# Fitting a nanobody to a DUF3795 protein

The surface this nanobody covers is built from helices and cysteine-bearing loops, where aromatic rings and histidines lie among charged side chains. It belongs to a DUF3795 domain-containing protein from Lentisphaerota. All structures and binding changes described here are computational predictions, not laboratory observations.

Target sequence: MPINISPCGLVCSRCDAYRATQENSAEKLELVAADWRKRYHCDEIRAESIACDGCMTEGGRKCHHCEYSCPIRPCAISKGVKLCSECAEYPCAKLKEFYSFAPERSEAMKKMLDAIAEVEKKMHSAF

Starting nanobody: QVQLQESGGGLVQAGGSLRLSCAASGTDVSRHNMGWYRQAPGKQREWVAGILNDGRTNYADFVKGRFTISRDNAKNTVFLQMNSLKPEDTAVYYCNRIFPFGGFAYHPWGKGTQVTVSS

This is the structural model for those sequences.
């Protein structure tokens, strides 16, 4: 399965809902939904609401809350970047707020984006 | 059916204090990350403070120790204690559940509670 990374640094290709969706397995997707209802204490979660083709895939399915509530994806689209690390304003207050509600999980995401941002800065200065 | 109701706003002089309340029904506030946001006229809604489901708290830089978020699980209520209020704190204040990495439930914003700080 090809690597798929969202603008915020989440690795979609390692996400259970993404993987179940790409395998076209309704059974696996329901197992993911059941696990997430327990893990996140959120009885509203249903298989059809978590089906996902990757947040930056044009015309693809997106987890309902990611499509509706996420502030990062619309910003990345409007700025024409595929990763927040490619944005001139990186790191920004919007992303810091987003990370603050999952500090342990977002540490690796931030480290990866920081490394990419440093490479981008070097490439731009080499002109 | 999740409902969050903000209250406790009002008119206060600079330097004064207010305590905002966010009463929840249809959900258990102890199981979720909860947050306070504010929106001044003509400005975008901005995050103010958060409390994780494990009790850790975080604050926007502009808070500078003046506000304290807390939770009373028995009352299913989240609070924002606001001290040393400044005119720039004037806004409508909102609470909401916050789900990391996009969240999993739609949660419309409530009407909020107006805070007005006079000089």
């Amino acid at each position: 399965m090809p690597i798929n990374i969202s603008p915020c640094g989440l690795v979609c290709s390692r996400c259970d809902a993404y993987r179940a969706t790409q395998e076209n397995s309704a059974e696996k997707l329901e197992l993911v939904a059941a696990d997430w209802r327990k893990r996140y204490h959120c009885d509203e979660i249903r298989a059809e609401s978590i089906a996902c083709d990757g947040c930056m895939t044009e015309g693809g399915r997106k987890c309902h809350h990611c499509e509706y509530s996420c502030p990062i994806r619309p910003c990345a689209i409007s700025k024409g970047v595929k990763l927040c690390s490619e944005c001139a304003e990186y790191p920004c207050a919007k992303l810091k707020e987003f990370y603050s509600f999952a500090p342990e999980r977002s540490e690796a995401m931030k480290k990866m984006l920081d490394a990419i941002a440093e490479v981008e800065k070097k490439m731009h200065s080499a002109f | 059916q999740v409902q969050l109701q903000e209250s406790g706003g009002g008119l206060v002089q600079a330097g004064g204090s207010l305590r905002l309340s966010c009463a929840a029904s249809g959900t258990d506030v102890s199981r979720h990350n909860m947050g306070w946001y504010r929106q001044a006229p003509g400005k975008q809604r901005e995050w103010v403070a958060g409390i994780l489901n494990d009790g850790r708290t975080n604050y926007a830089d502009f808070v500078k120790g003046r506000f304290t978020i807390s939770r009373d699980n028995a009352k299913n209520t989240v609070f924002l204690q606001m001290n040393s209020l400044k005119p720039e704190d004037t806004a409508v204040y909102y609470c909401n559940r916050i789900f990391p990495f996009g969240g999993f439930a739609y949660h419309p914003w409530g009407k909020g509670t107006q805070v007005t700080v006079s000089s």

Residues are numbered sequentially along each chain, not by an antibody scheme. Each mutant is made from and compared with the current lead, the best design so far.

## 1. Tyr106 to Phe

In the binder's third binding loop, CDR3, Tyr106 rests against target His64 and Tyr68. What happens when Phe removes its hydroxyl?

Prediction: Predicted binding is essentially unchanged, and Tyr stays. Phe keeps the His64 contact but loses Tyr68, suggesting that neither the hydroxyl nor the Tyr68 contact contributes much.

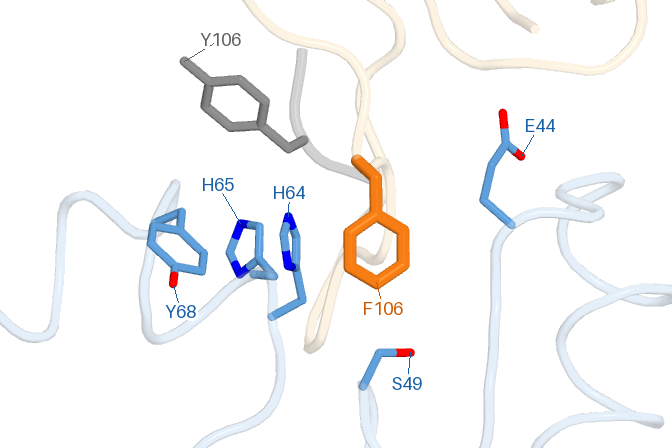
Tyr106 to Phe near target His64, His65 and Tyr68, with the old side chain gray, the new one orange and target residues blue. These views use one predicted model apiece and draw its polar contacts as dashes; only those that persist from model to model count as bonds in the text.

## 2. Tyr106 to Lys

How does a flexible, positive Lys compare with the same Tyr ring beside target His64 and Tyr68?

Prediction: The mutant underperforms in silico and is dropped. It cannot be placed reliably on the target, so its contacts are unknown. A charge may be unwelcome against these rings.

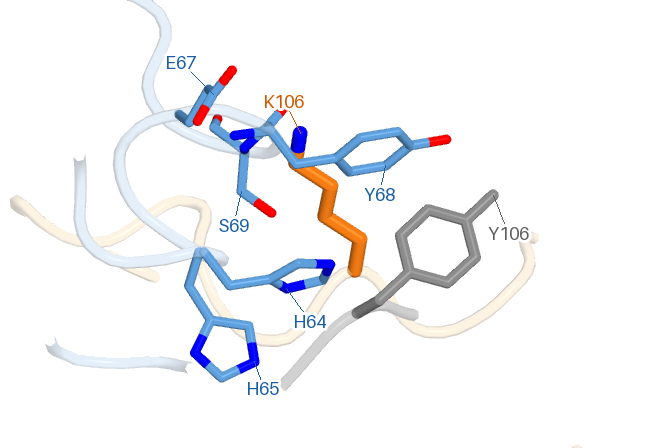
Tyr106 to Lys, laid onto the earlier design's pose, near target His64, Glu67 and Tyr68.

## 3. Asn33 to Asp

Binder Asn33, in CDR1, lies against target Phe101 and hydrogen-bonds to its backbone. What follows from Asp, similar in shape but negative?

Prediction: Predicted binding is sharply reduced, so Asn stays. No dependable pose emerges. The Asn amide can donate a hydrogen bond whereas charged Asp cannot, which plausibly breaks the backbone link.

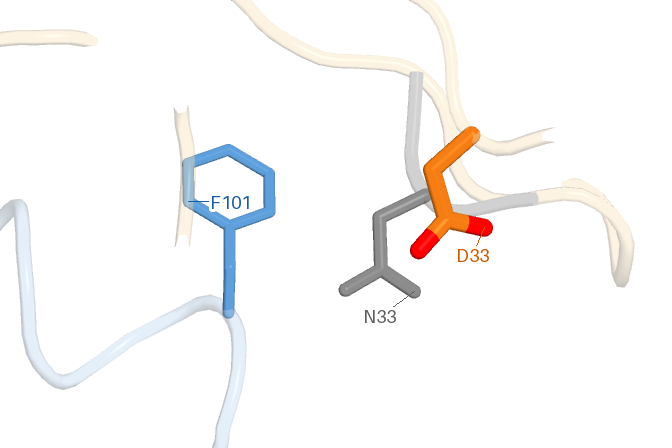
Asn33 to Asp beside target Phe101.

## 4. Arg56 to Gly

In CDR2, binder Arg56 forms a salt bridge with target Glu104. What is the effect of Gly, which has no side chain?

Prediction: The edit is predicted to weaken binding and is discarded. The mutant's placement is uncertain, but losing the charge pair is a likely cause.

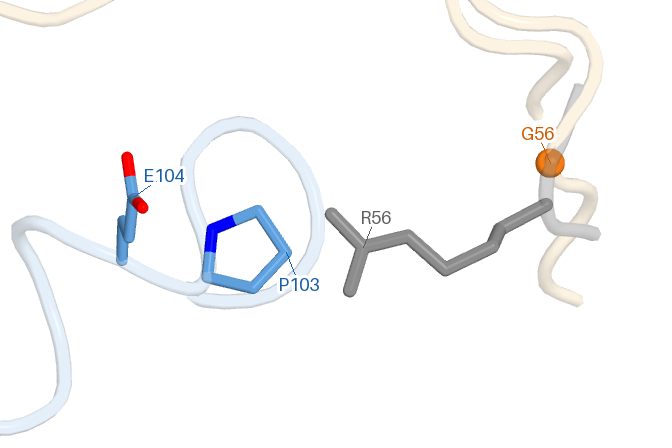
Arg56 to Gly with target Pro103 and Glu104.

## 5. Ile98 to Lys

Binder Ile98, in CDR3, makes a hydrophobic contact with target Phe101. How does charged Lys fare in its place?

Prediction: Predicted affinity is higher, and this mutant becomes the current lead. Lys98 still touches Phe101 and adds a salt bridge to target Glu97. In the binder's framework, Tyr37 gains a hydrogen bond to Glu97, and Trp47 meets target Ser100. Binder Arg31 loses its hydrogen bond to target His41, and binder Pro100 leaves target Ala102.

Lys probably suits this spot because its hydrocarbon stem can cover the ring while its charged tip reaches the neighboring acid.

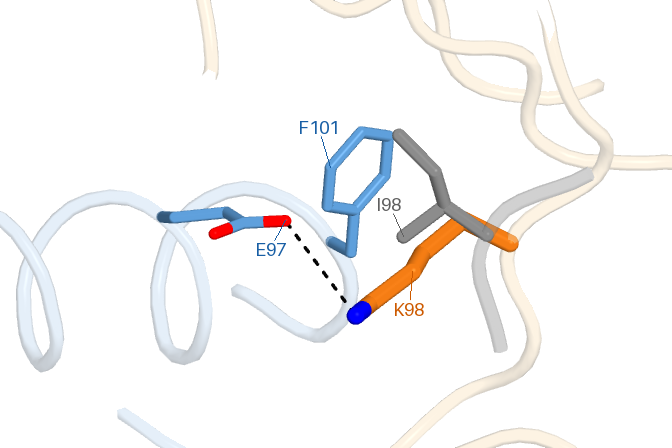
Ile98 to Lys with target Glu97 and Phe101.

## 6. Phe101 to Leu

The binder has its own Phe101, in CDR3, which now touches target Phe98 and Arg105. What does the smaller, still hydrophobic Leu do here?

Prediction: The two designs perform about equally in silico, so the current lead stands. Leu keeps these partners and also reaches target Met109, so the packing does not seem to require a ring.

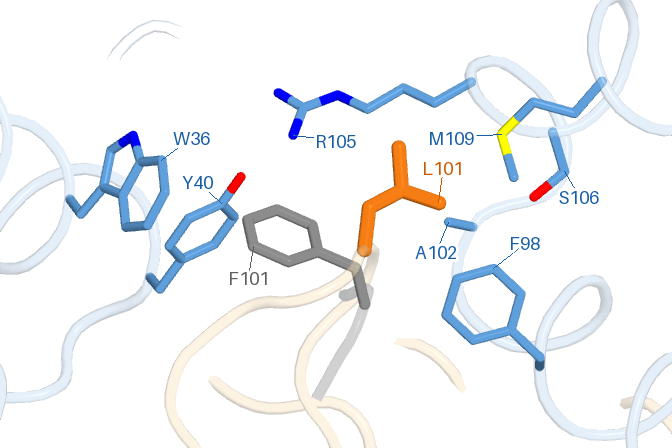
Binder Phe101 to Leu near target Phe98, Arg105 and Met109.

## 7. Arg31 to Ser

Binder Arg31, in CDR1, leans on target His41. Does a short, neutral Ser make a difference?

Prediction: Predicted affinity holds roughly steady, and the edit is not kept. Ser also touches His41, suggesting that this contact needs neither length nor charge.

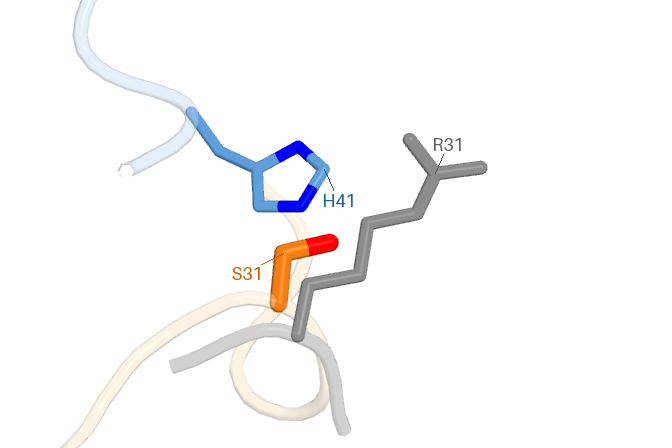
Arg31 to Ser beside target His41.

## 8. Tyr106 to Leu

Binder Tyr106 still lies against target His64 and Tyr68. What if it becomes Leu, nonpolar and without a ring?

Prediction: There is little change in predicted binding, and Tyr remains. Leu only grazes target Ser69, while binder Arg31 regains its hydrogen bond to target His41 and binder Phe99 meets target Tyr40. These gains may offset the lost packing. Since Phe and Leu are both tolerated, the trouble with Lys was probably its charge.

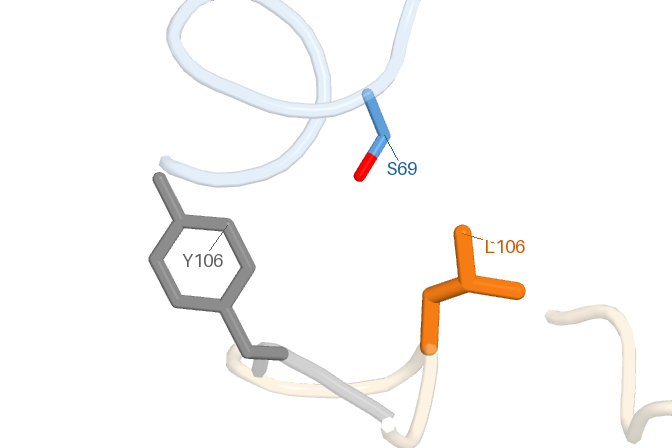
Tyr106 to Leu near target Ser69, with the old binder laid onto the new pose.

## 9. Phe101 to Gln

How does the design respond when binder Phe101, against target Phe98 and Arg105, becomes polar Gln?

Prediction: Predicted binding is improved, and Gln101 joins Lys98 in the current lead. Gln leaves Phe98, stays against Arg105 and hydrogen-bonds to target Tyr40. A site bordered by a hydroxyl and a positive charge may suit a polar group better than Phe or Leu.

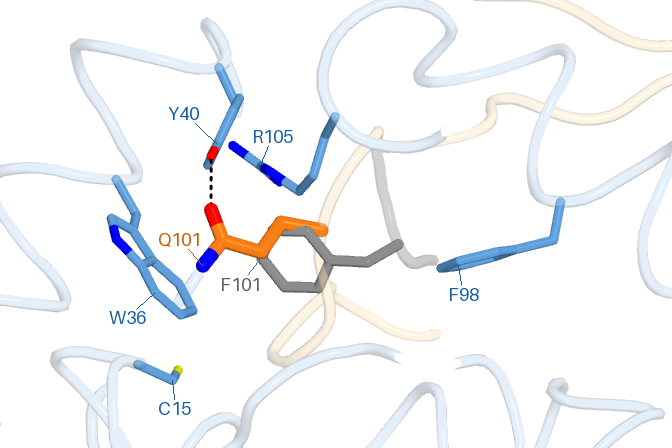
Binder Phe101 to Gln near target Tyr40, Phe98 and Arg105.

## 10. Asn58 to Gly

Binder Asn58, in CDR2, touches target Ser100 and hydrogen-bonds to its backbone. What comes of trimming it to Gly?

Prediction: This mutant is a poorer predicted binder and is set aside. Gly makes no consistent contact with the target. Farther away, binder Gln101 loses its bond to target Tyr40 and binder Tyr106 leaves target Tyr68, although binder Phe104 meets target Glu44. The Asn amide probably helps hold the nanobody in position.

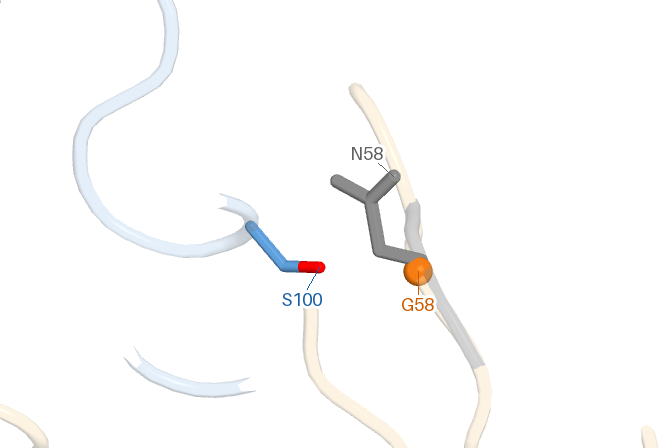
Asn58 to Gly beside target Ser100.

## 11. Gln101 to Glu

Binder Gln101 hydrogen-bonds to target Tyr40 and touches target Arg105. What happens with its negative counterpart, Glu?

Prediction: Computed affinity is about the same, so Gln stays. Glu forms a salt bridge with Arg105 but lacks the Tyr40 bond, apparently an even trade between polar interactions.

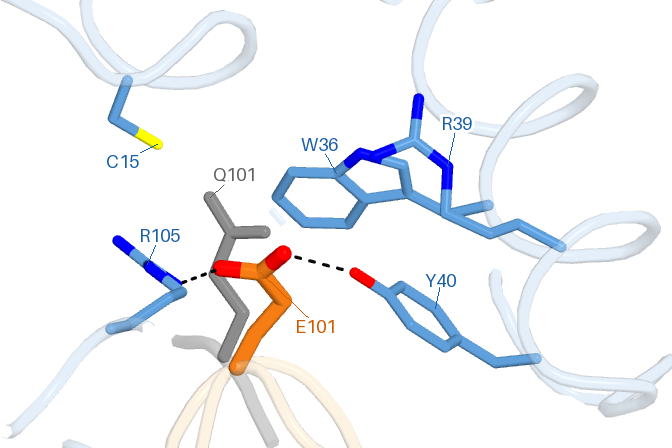
Gln101 to Glu near target Tyr40 and Arg105.

## 12. Arg31 to Lys

Binder Arg31 remains against target His41. How does Lys, with the same charge on a smaller tip, compare?

Prediction: The mutant roughly matches the current lead in silico and is not adopted. Lys touches His41, as Arg and Ser do. Binder Gln101 loses its bond to target Tyr40, and binder Tyr106 its contact with target Tyr68, which suggests that neither interaction is essential.

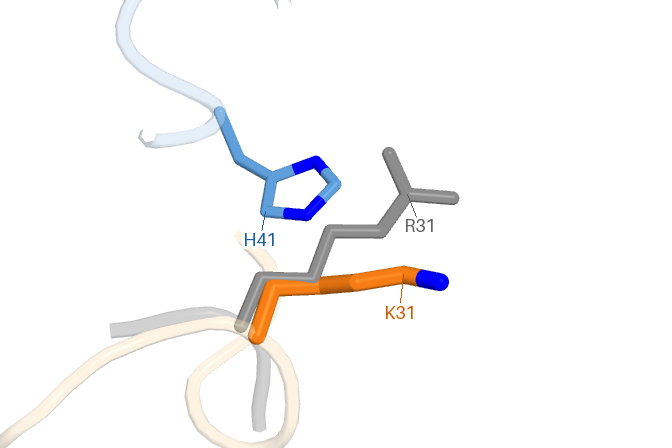
Arg31 to Lys beside target His41.

## 13. Asn33 to Leu

Binder Asn33 both touches target Phe101 and bonds to its backbone. What does hydrophobic Leu, of similar size, do beside that ring?

Prediction: Predicted affinity is far lower, and Asn is retained. The model settles on no trustworthy arrangement. Like Asp, Leu has no side-chain hydrogen-bond donor, which points to the backbone bond as the likely requirement.

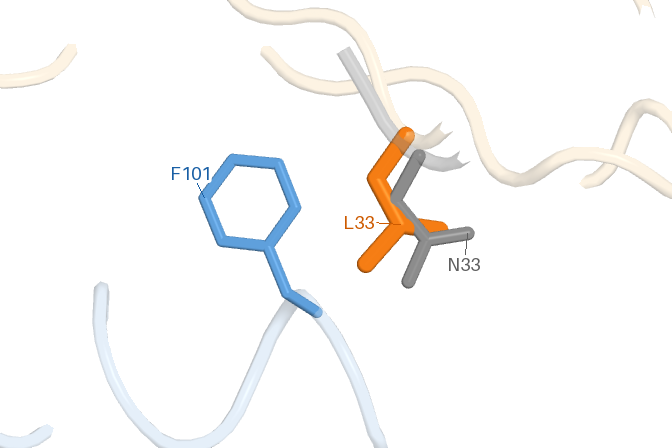
Asn33 to Leu beside target Phe101.

## 14. Phe104 to Gly

In the current lead, the backbone of CDR3 residue Phe104 hydrogen-bonds to the backbone of target His65. What happens when Gly removes the ring?

Prediction: The mutant outperforms the current lead in silico and replaces it. The Gly104 backbone bonds to target Ser49, and binder Gly103 bonds to the His65 backbone. Binder Gln101 gives up its bond to target Tyr40 and its packing against target Arg105. It now touches target Leu10 and Phe98 and bonds to Arg105 through its own backbone.

Losing bulk and gaining backbone freedom may let CDR3 settle more comfortably, though no single new contact can be credited.

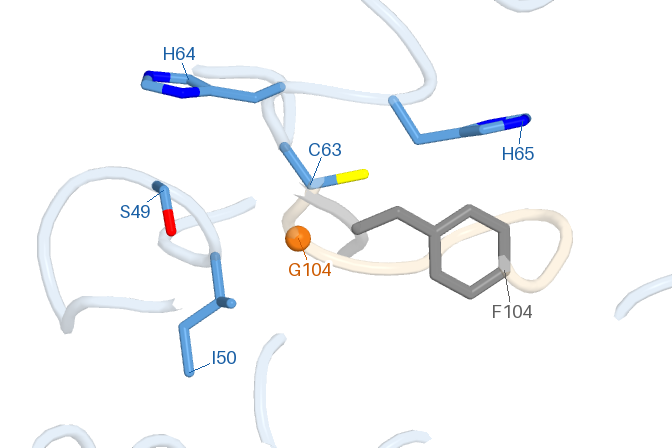
Phe104 to Gly near target Ser49, His64 and His65.

## 15. Phe99 to Tyr

Binder Phe99, in CDR3, sits against target Cys42. What does the added hydroxyl of Tyr bring?

Prediction: Predicted binding is reduced, so Phe stays. Tyr lies against target His65 instead, and binder Gly103 loses its backbone bond to that residue. Binder Gln101 shifts from target Leu10 and Phe98 to target Tyr40. The hydroxyl seems to redirect the ring and disturb the loop's fit.

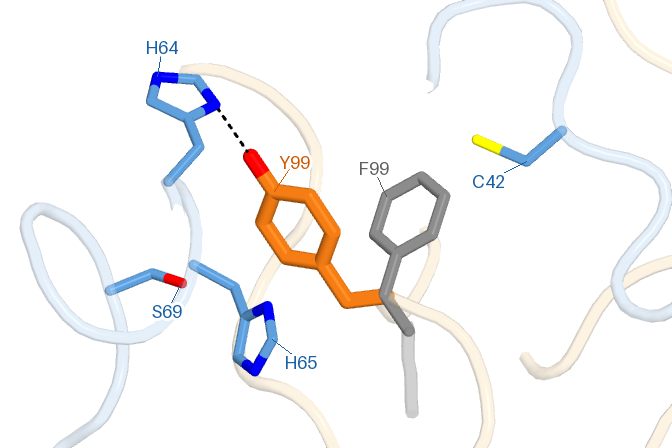
Phe99 to Tyr near target Cys42 and His65.

## The final design and what the target favors

The best design carries Ile98 to Lys, Phe101 to Gln and Phe104 to Gly. It is a far better predicted binder than the starting nanobody, and its interface is modelled with confidence.

Final nanobody: QVQLQESGGGLVQAGGSLRLSCAASGTDVSRHNMGWYRQAPGKQREWVAGILNDGRTNYADFVKGRFTISRDNAKNTVFLQMNSLKPEDTAVYYCNRKFPQGGGAYHPWGKGTQVTVSS

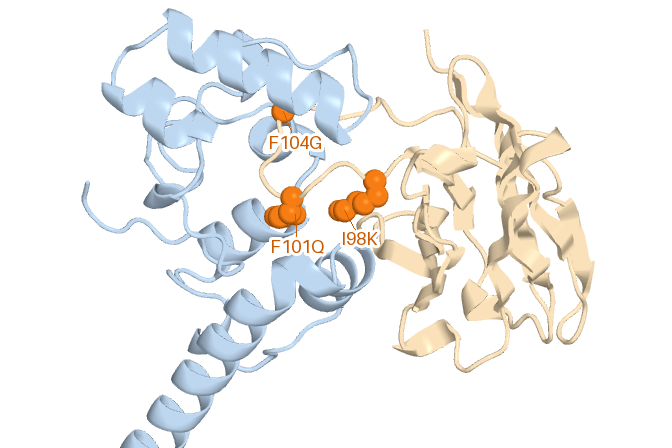
The whole final complex, with the target pale blue, the binder pale orange and side chains that differ from the start as orange spheres.

The predictions favor a binder that grips the target helix around Phe101. They call for Asn at binder positions 33 and 58, bonding to the backbones of target Phe101 and Ser100. They also favor long, positive side chains opposite the acids there, with binder Arg56 facing target Glu104 and binder Lys98 facing target Glu97. Binder Tyr37, Trp47, Leu52 and Asp61 touch the same stretch, and binder Arg97 pairs with target Glu44, but their importance is untested.

Further along CDR3, the predictions favor Phe at 99, polar Gln or Glu at 101, and Gly at 104. Binder position 31 accepts Arg, Ser or Lys, and position 106 accepts uncharged Tyr, Phe or Leu. They argue against Gly at 56 or 58, Tyr at 99, Lys at 106 and, most strongly, Asp or Leu in place of Asn33.